The binder covers a largely hydrophobic helical face on a response regulator from Cytophagales, with a glutamate near each end and a loop alongside.

Target sequence: MNEKINKLECVLLIDDDEATNFYHKIILKEECTQVHVQAVSSAKEGLDFLLGRETFADSPKPGIIFLDINMPGMNGWDFLAKYNELSSDIHERSVIAMLTTSINPDDRERATAIPVVKEFVHKPLTPEVFKKIVQKNFAD

The binder is a nanobody, numbered sequentially rather than by an antibody scheme.

Starting sequence: QLQLVESGGGLVQAGGSLRLSCTASGSYNMLGWFRQGPGKEREFVAYIFARKGSTYYADSVKGRFTISRDNAKNTLYLQMNSLKSEDTAVYYCAALQVRRGIYFVWGKGTRVTVSS

Computed backbone of the complex, before any changes:
């Protein structure tokens, strides 16, 4: 059963590509000026943010995680394996949206088989797609 | 193929002003400025959306720097006022192009030195 989250306070962007993170951060800040947008350049840094490690101890907890599939080292699928091991209270607070550069039926099919993945989204993220994700997963 | 040519850097006293220019040879989705100070990582300064004309600034420069555009000349300006020694950096014009992917195109940079 998938219940809507009461309020979106933070969005986490996980992508090793600086240009992508920069573009998405700006698009999201223009849509929701009151939401904290955190961009990280690796899956490890993303886990550190979720767990409040290092400099992230006082950071708001993300309601949406935009997760790139293709990253060097720990890729998006590897991140999901680690994320899946985290406590259920993290899973209840966050929506995972995977990002892809193309519409690949195999990747979409794989993502659909992973319960924690709620959205599968084509890059680049647009304001319209972001609004749909919020409307679908978050209460008014 | 898109080329960015910066100009306007130089030596200026703290509290002074300087205007940087960046002329683009083609189209872009966003155009703006980054900078890299001595021994520091490159950081965002300001940008403009090509279509909407909306602007965004780093917190460290808000209220002191103004970005503007002359569409006829395809030129971006950065007006820098109330300069501080911390503003000393190489300033890079940077464009974003959004096609199948998202890509930066970088200028060669122009040096700004703020003396105390």
């Amino acid at each position: 059963m998938n219940e809507k989250i009461n309020k979106l306070e933070c969005v986490l962007l996980i992508d090793d590509d600086e240009a992508t993170n920069f573009y998405h951060k700006i698009i999201l800040k223009e849509e929701c000026t009151q939401v904290h947008v955190q961009a990280v350049s690796s899956a490890k840094e993303g886990l550190d943010f979720l767990l409040g490690r290092e400099t992230f101890a006082d950071s708001p907890k993300p309601g949406i995680i935009f997760l790139d599939i293709n990253m060097p080292g720990m890729n998006g699928w590897d991140f999901l394996a680690k994320y899946n091991e985290l406590s259920s209270d993290i899973h209840e607070r966050s929506v995972i949206a995977m990002l892809t550069t193309s519409i690949n039926p195999d990747d979409r099919e794989r993502a659909t088989a992973i319960p924690v993945v709620k959205e599968f989204v084509h890059k680049p993220l647009t304001p319209e797609v972001f609004k749909k994700i919020v409307q679908k997963n978050f209460a008014d | 193929q898109l080329q960015l040519v910066e100009s306007g850097g130089g030596l200026v006293q703290a509290g002074g002003s300087l205007r940087l220019s960046c002329t683009a040879s083609g189209s872009y989705n966003m155009l703006g400025w980054f900078r890299q100070g001595p021994g520091k990582e490159r950081e965002f300064v300001a940008y403009i959306f090509a279509r909407k004309g909306s602007t965004y600034y780093a917190d460290s420069v808000k209220g002191r720097f103004t970005i503007s555009r002359d569409n006829a000349k395809n030129t971006l300006y950065l007006q820098m006022n109330s300069l501080k020694s911390e503003d000393t950096a190489v300033y890079y014009c940077a464009a974003l192009q959004v096609r199948r992917g998202i890509y930066f195109v970088w200028g060669k940079g122009t040096r700004v030195t703020v003396s105390s």

All structures and binding outcomes here are computed predictions, not measurements. Each variant is compared with the parent sequence, the best design so far.

## Variant 1

Taken together, phenylalanine 49 to leucine and isoleucine 102 to leucine are predicted to disfavor binding. Leu49 keeps the target's Ile26 and Glu30 but loses Ile27, while Leu102 keeps the target's Ala19, Thr20 and Tyr23 but loses Pro124. Either loss of packing could be responsible, and neither change is kept.

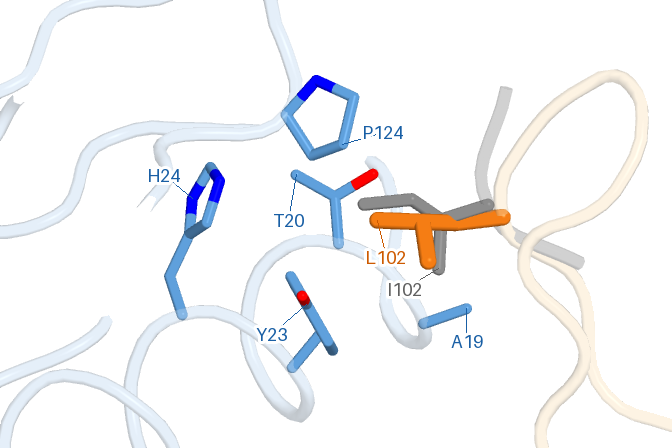
Isoleucine 102 (gray) to leucine (orange), with target Ala19, Thr20, Tyr23 and Pro124 (blue). The close-ups each come from a single predicted structure, whose polar contacts are dashed; a bond that most other predictions lack is treated as absent in the text.

## Variant 2

With asparagine 29 to phenylalanine, the modelled interaction gains a great deal of strength over the parent sequence. Asn29 has no stable partner, whereas Phe29 lies against the target's Tyr23 and Ile26. The ring probably buries hydrophobic surface that a small amide leaves exposed. This change is carried forward.

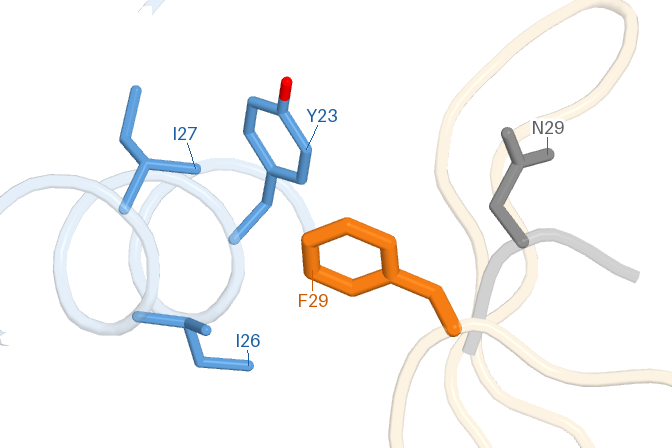
Asparagine 29 to phenylalanine, with target Tyr23, Ile26 and Ile27.

## Variant 3

In terms of predicted binding, phenylalanine 104 to proline is a large step backward. Phe104 covers the target's Glu18, Ala19 and Phe22; with proline, the binder cannot be placed reliably. Losing the ring and constraining the backbone may both contribute. The parent sequence stands.

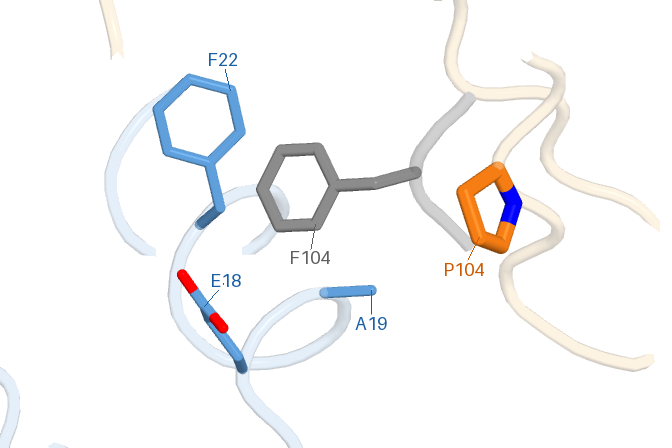
Phenylalanine 104 to proline, with target Glu18, Ala19 and Phe22.

## Variant 4

With phenylalanine 29 to isoleucine, serine 54 to isoleucine and phenylalanine 104 to tyrosine, binding is expected to deteriorate sharply. In the parent sequence, both rings rest on the target helix and Ser54 hydrogen-bonds to the target's Glu30. The variant has no trustworthy docking, so its contacts cannot tell us which change matters. All are dropped.

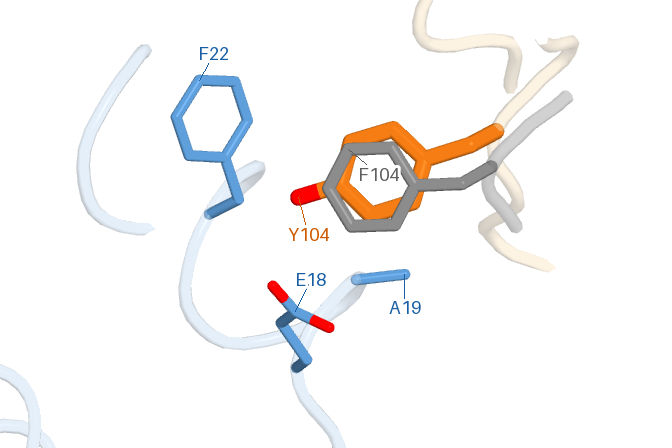
Phenylalanine 104 to tyrosine, with target Glu18, Ala19 and Phe22.

## Variant 5

Relative to the parent sequence, phenylalanine 49 to leucine with glycine 101 to arginine makes a better predicted binder. Phe49 by now touches only the target's Ile26 and Glu30, and leucine keeps both, so the ring seems dispensable. Position 101 has no lasting contact before or after. The contacts leave the gain unexplained, and both changes are carried forward.

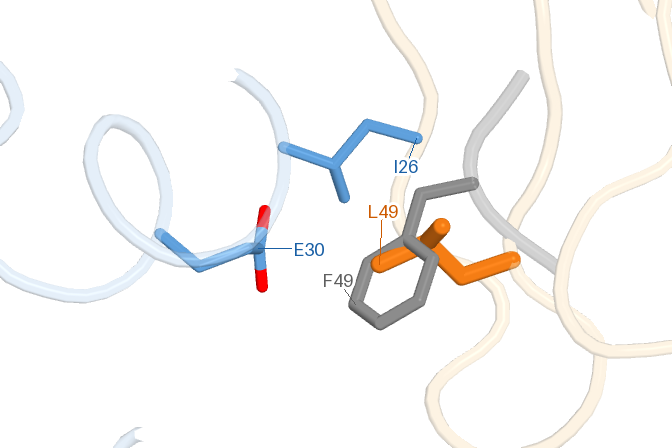
Phenylalanine 49 to leucine, with target Ile26 and Glu30.

## Variant 6

Changing phenylalanine 29 to tyrosine does not appreciably alter the computed affinity. Either ring sits on the target's Tyr23 and Ile26, and the hydroxyl finds no evident partner. Elsewhere, the binder's Ile102 loses the target's Thr20. Phe29 stays.

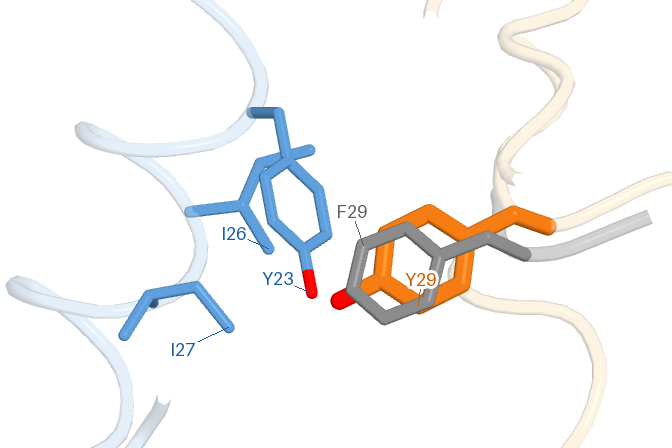
Phenylalanine 29 to tyrosine, with target Tyr23, Ile26 and Ile27.

## Variant 7

Together, methionine 30 to leucine, arginine 51 to lysine and isoleucine 102 to valine appear binding-neutral in the prediction. Leu30 retains the target's Phe22 but not Ile26, and the binder's Leu49 loses the target's Ile26 and Glu30. Position 51 remains unengaged, and Val102 reaches everything isoleucine does. The thinner packing has no clear net cost, but nothing is adopted.

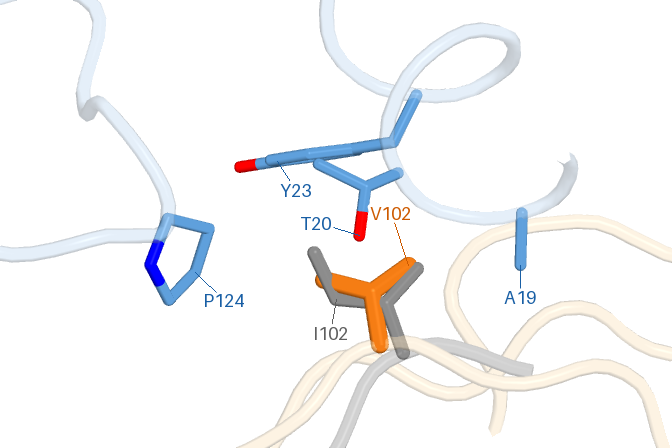
Isoleucine 102 to valine, with target Ala19, Thr20, Tyr23 and Pro124.

## Variant 8

With tyrosine 56 to glutamate, glutamine 97 to valine and isoleucine 102 to valine, the modelled interaction gains strength. Positions 56 and 97 have no persistent target contact in either design, and Val102 preserves the packing against the target's Ala19, Thr20, Tyr23 and Pro124. The benefit may be indirect, perhaps through loop conformation, but the contacts do not show it. All three changes enter the parent sequence.

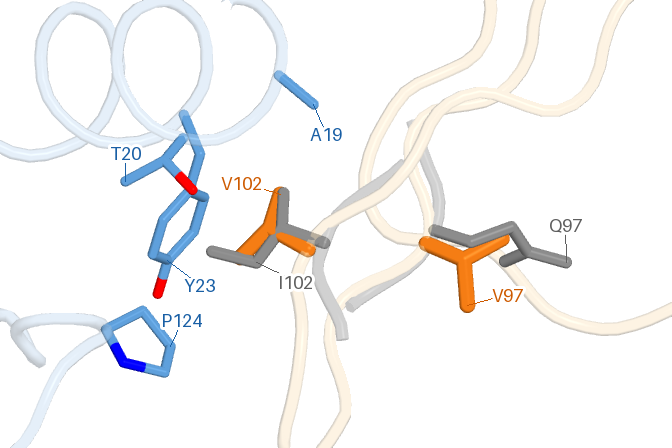
Isoleucine 102 to valine and glutamine 97 to valine, with target Ala19, Thr20, Tyr23 and Pro124.

## Variant 9

For predicted binding, tyrosine 103 to leucine is neither a gain nor a loss. Both side chains merely graze the target's Ala19, which suggests a peripheral position. The binder's Leu96 picks up the target's Phe22 without evident benefit, and Tyr103 stays.

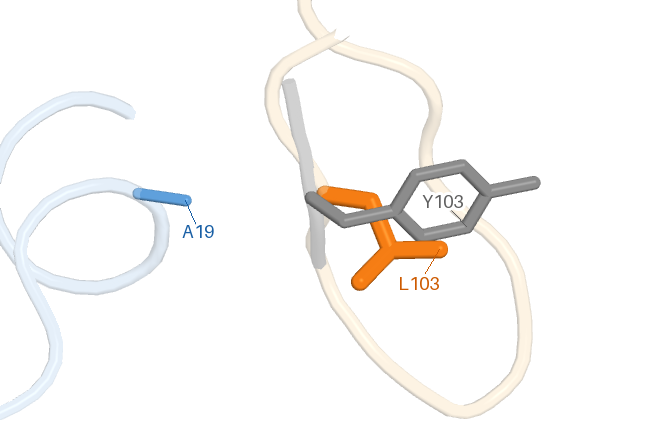
Tyrosine 103 to leucine, with target Ala19.

## Variant 10

With leucine 96 to valine and valine 102 to alanine, binding is expected to deteriorate. Leu96 rests against the target's Ala19 and Tyr23, whereas Val96 only brushes Phe22 and Tyr23. Ala102 holds the target's Tyr23 but gives up Ala19, Thr20 and Pro124. Shorter side chains probably leave this region underfilled, though their shares cannot be separated. Neither is kept.

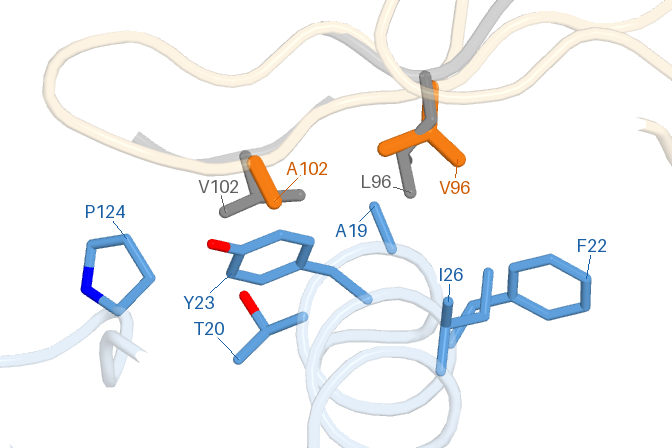
Valine 102 to alanine and leucine 96 to valine, with target Ala19, Thr20, Phe22, Tyr23 and Pro124.

## Variant 11

Leucine 96 to valine, valine 98 to isoleucine and tyrosine 103 to valine make a poorer predicted binder than the parent sequence. Position 98 still meets the target's Tyr23, and position 103 still skims Ala19. Val96 again trades firm packing for glancing contact, making it the likeliest cause, although it is not tested alone. The variant is set aside.

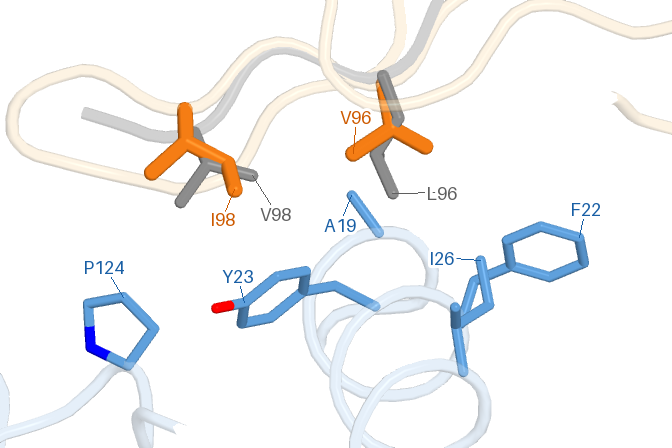
Leucine 96 to valine and valine 98 to isoleucine, with target Ala19, Phe22 and Tyr23.

## Variant 12

Changing phenylalanine 29 to tyrosine, valine 102 to leucine and phenylalanine 104 to tyrosine greatly decreases the computed affinity. All three positions keep their target partners, so the contacts offer no explanation. Leu102 and Tyr104 each appear in an earlier unfavorable variant, hinting that altered branching or an extra hydroxyl fits poorly. None of the changes is retained.

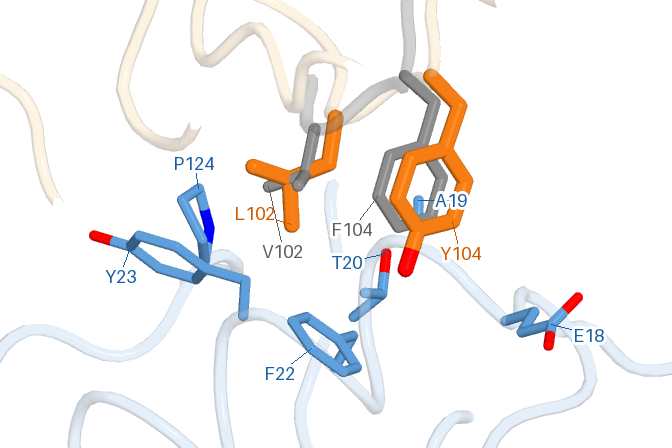
Valine 102 to leucine and phenylalanine 104 to tyrosine, with target Glu18, Ala19, Phe22, Tyr23 and Pro124.

## Variant 13

As a group, arginine 51 to serine, lysine 52 to serine and threonine 55 to proline are predicted to be binding-neutral. Ser52 gives up the salt bridge from Lys52 to the target's Glu30, while positions 51 and 55 remain without steady partners. That bridge may be worth little, as is common where water competes for the charges. The parent sequence is unchanged.

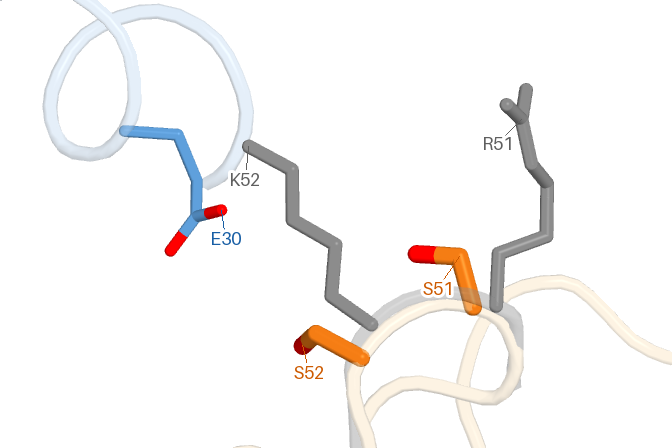
Lysine 52 to serine and arginine 51 to serine, with target Glu30.

## Variant 14

With phenylalanine 29 to tyrosine, lysine 52 to serine and arginine 100 to aspartate, the modelled interaction loses much of its strength. The binder shifts: Tyr29 leaves the target's Tyr23, lies against Ile26, Ile27, Glu30 and Pro127, and hydrogen-bonds to Glu31. Hydrogen bonds from the binder's Arg51 and Ser52 replace the salt bridge to the target's Glu30. Its Leu49, Leu96 and Val98 lose the target's Ile26, Ala19 and Tyr23, respectively.

Arg100 lightly touches the target's Lys123 and Pro124, and Asp100 has no steady contact. Since the other two changes are tolerated in earlier variants, this charge reversal is the main suspect, though the combination could matter. The variant is dropped.

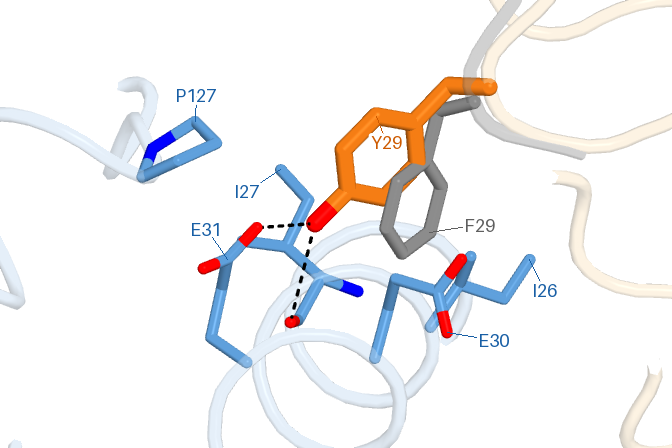
Phenylalanine 29 to tyrosine, with the old binder overlaid on the new pose, beside target Ile26, Ile27, Glu30, Glu31 and Pro127.

## Variant 15

In predicted binding, phenylalanine 29 to tyrosine, valine 98 to leucine and phenylalanine 104 to aspartate are a large step backward. Asp104 meets the target's Tyr23 instead of Glu18, Ala19 and Phe22. Tyr29 exchanges the target's Tyr23 and Ile26 for Ile27 and Pro127, and Leu98 also moves from Tyr23 to Pro127. A carboxylate probably suits neither the hydrophobic patch nor the target's nearby Glu18, although it is not tested alone. Nothing is carried forward.

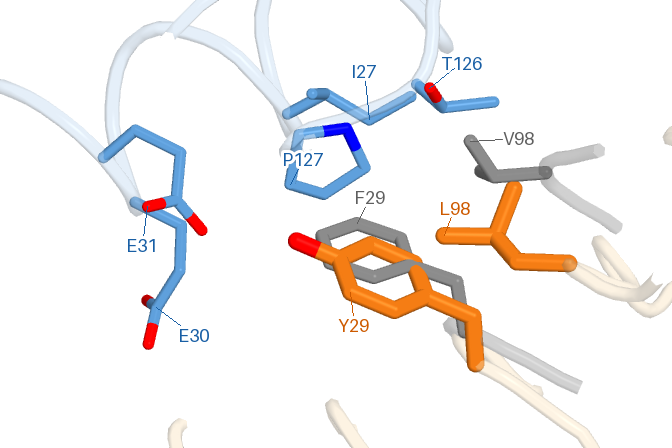
Phenylalanine 29 to tyrosine and valine 98 to leucine, with the old binder overlaid on the new pose, beside target Ile27 and Pro127.

## Variant 16

For phenylalanine 29 to tyrosine in the current parent sequence, binding is expected to persist essentially unchanged. The ring keeps the target's Tyr23 and Ile26, so Tyr29 alone seems unable to account for the losses in variants 12, 14 and 15. Phe29 remains.

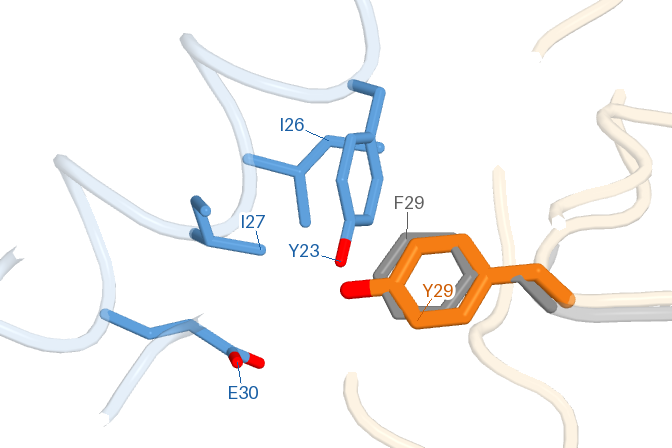
Phenylalanine 29 to tyrosine, with target Tyr23, Ile26, Ile27 and Glu30.

## The resulting design

The overall best is variant 8, with a confidently modelled interface and far better predicted binding than the start. It carries Phe29, Leu49, Glu56, Val97, Arg101 and Val102.

Final sequence: QLQLVESGGGLVQAGGSLRLSCTASGSYFMLGWFRQGPGKEREFVAYILARKGSTEYADSVKGRFTISRDNAKNTLYLQMNSLKSEDTAVYYCAALVVRRRVYFVWGKGTRVTVSS

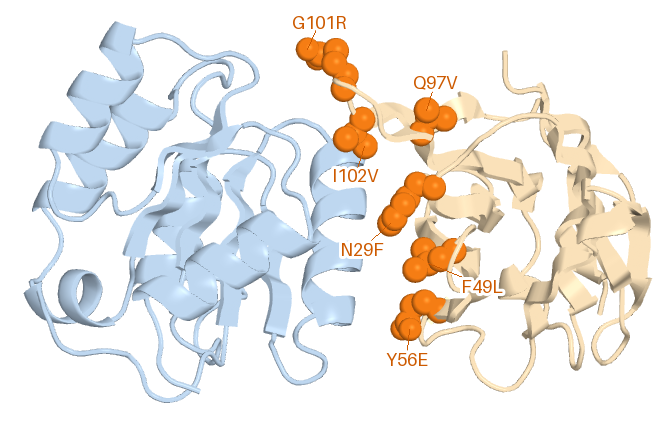
The final complex, with the target pale blue, the binder pale orange and the side chains that differ from the start as orange spheres.

The predictions favor close hydrophobic coverage of the target's Ala19, Phe22, Tyr23 and Ile26. The clearest gain is an aromatic ring at binder position 29, either phenylalanine or tyrosine. They also favor phenylalanine at 104, leucine at 96 and a beta-branched valine or isoleucine at 102, though mostly on evidence from combined changes. The binder's Met30, Phe34, Phe44, Tyr47, Leu49 and Val98 complete the packing. Its Arg42 and Lys52 pair with the target's Glu18 and Glu30, the former bridge untested and the latter apparently dispensable.

The predictions argue against proline at binder position 104 and, less directly, against aspartate or tyrosine there, valine at 96, alanine or leucine at 102, and aspartate at 100.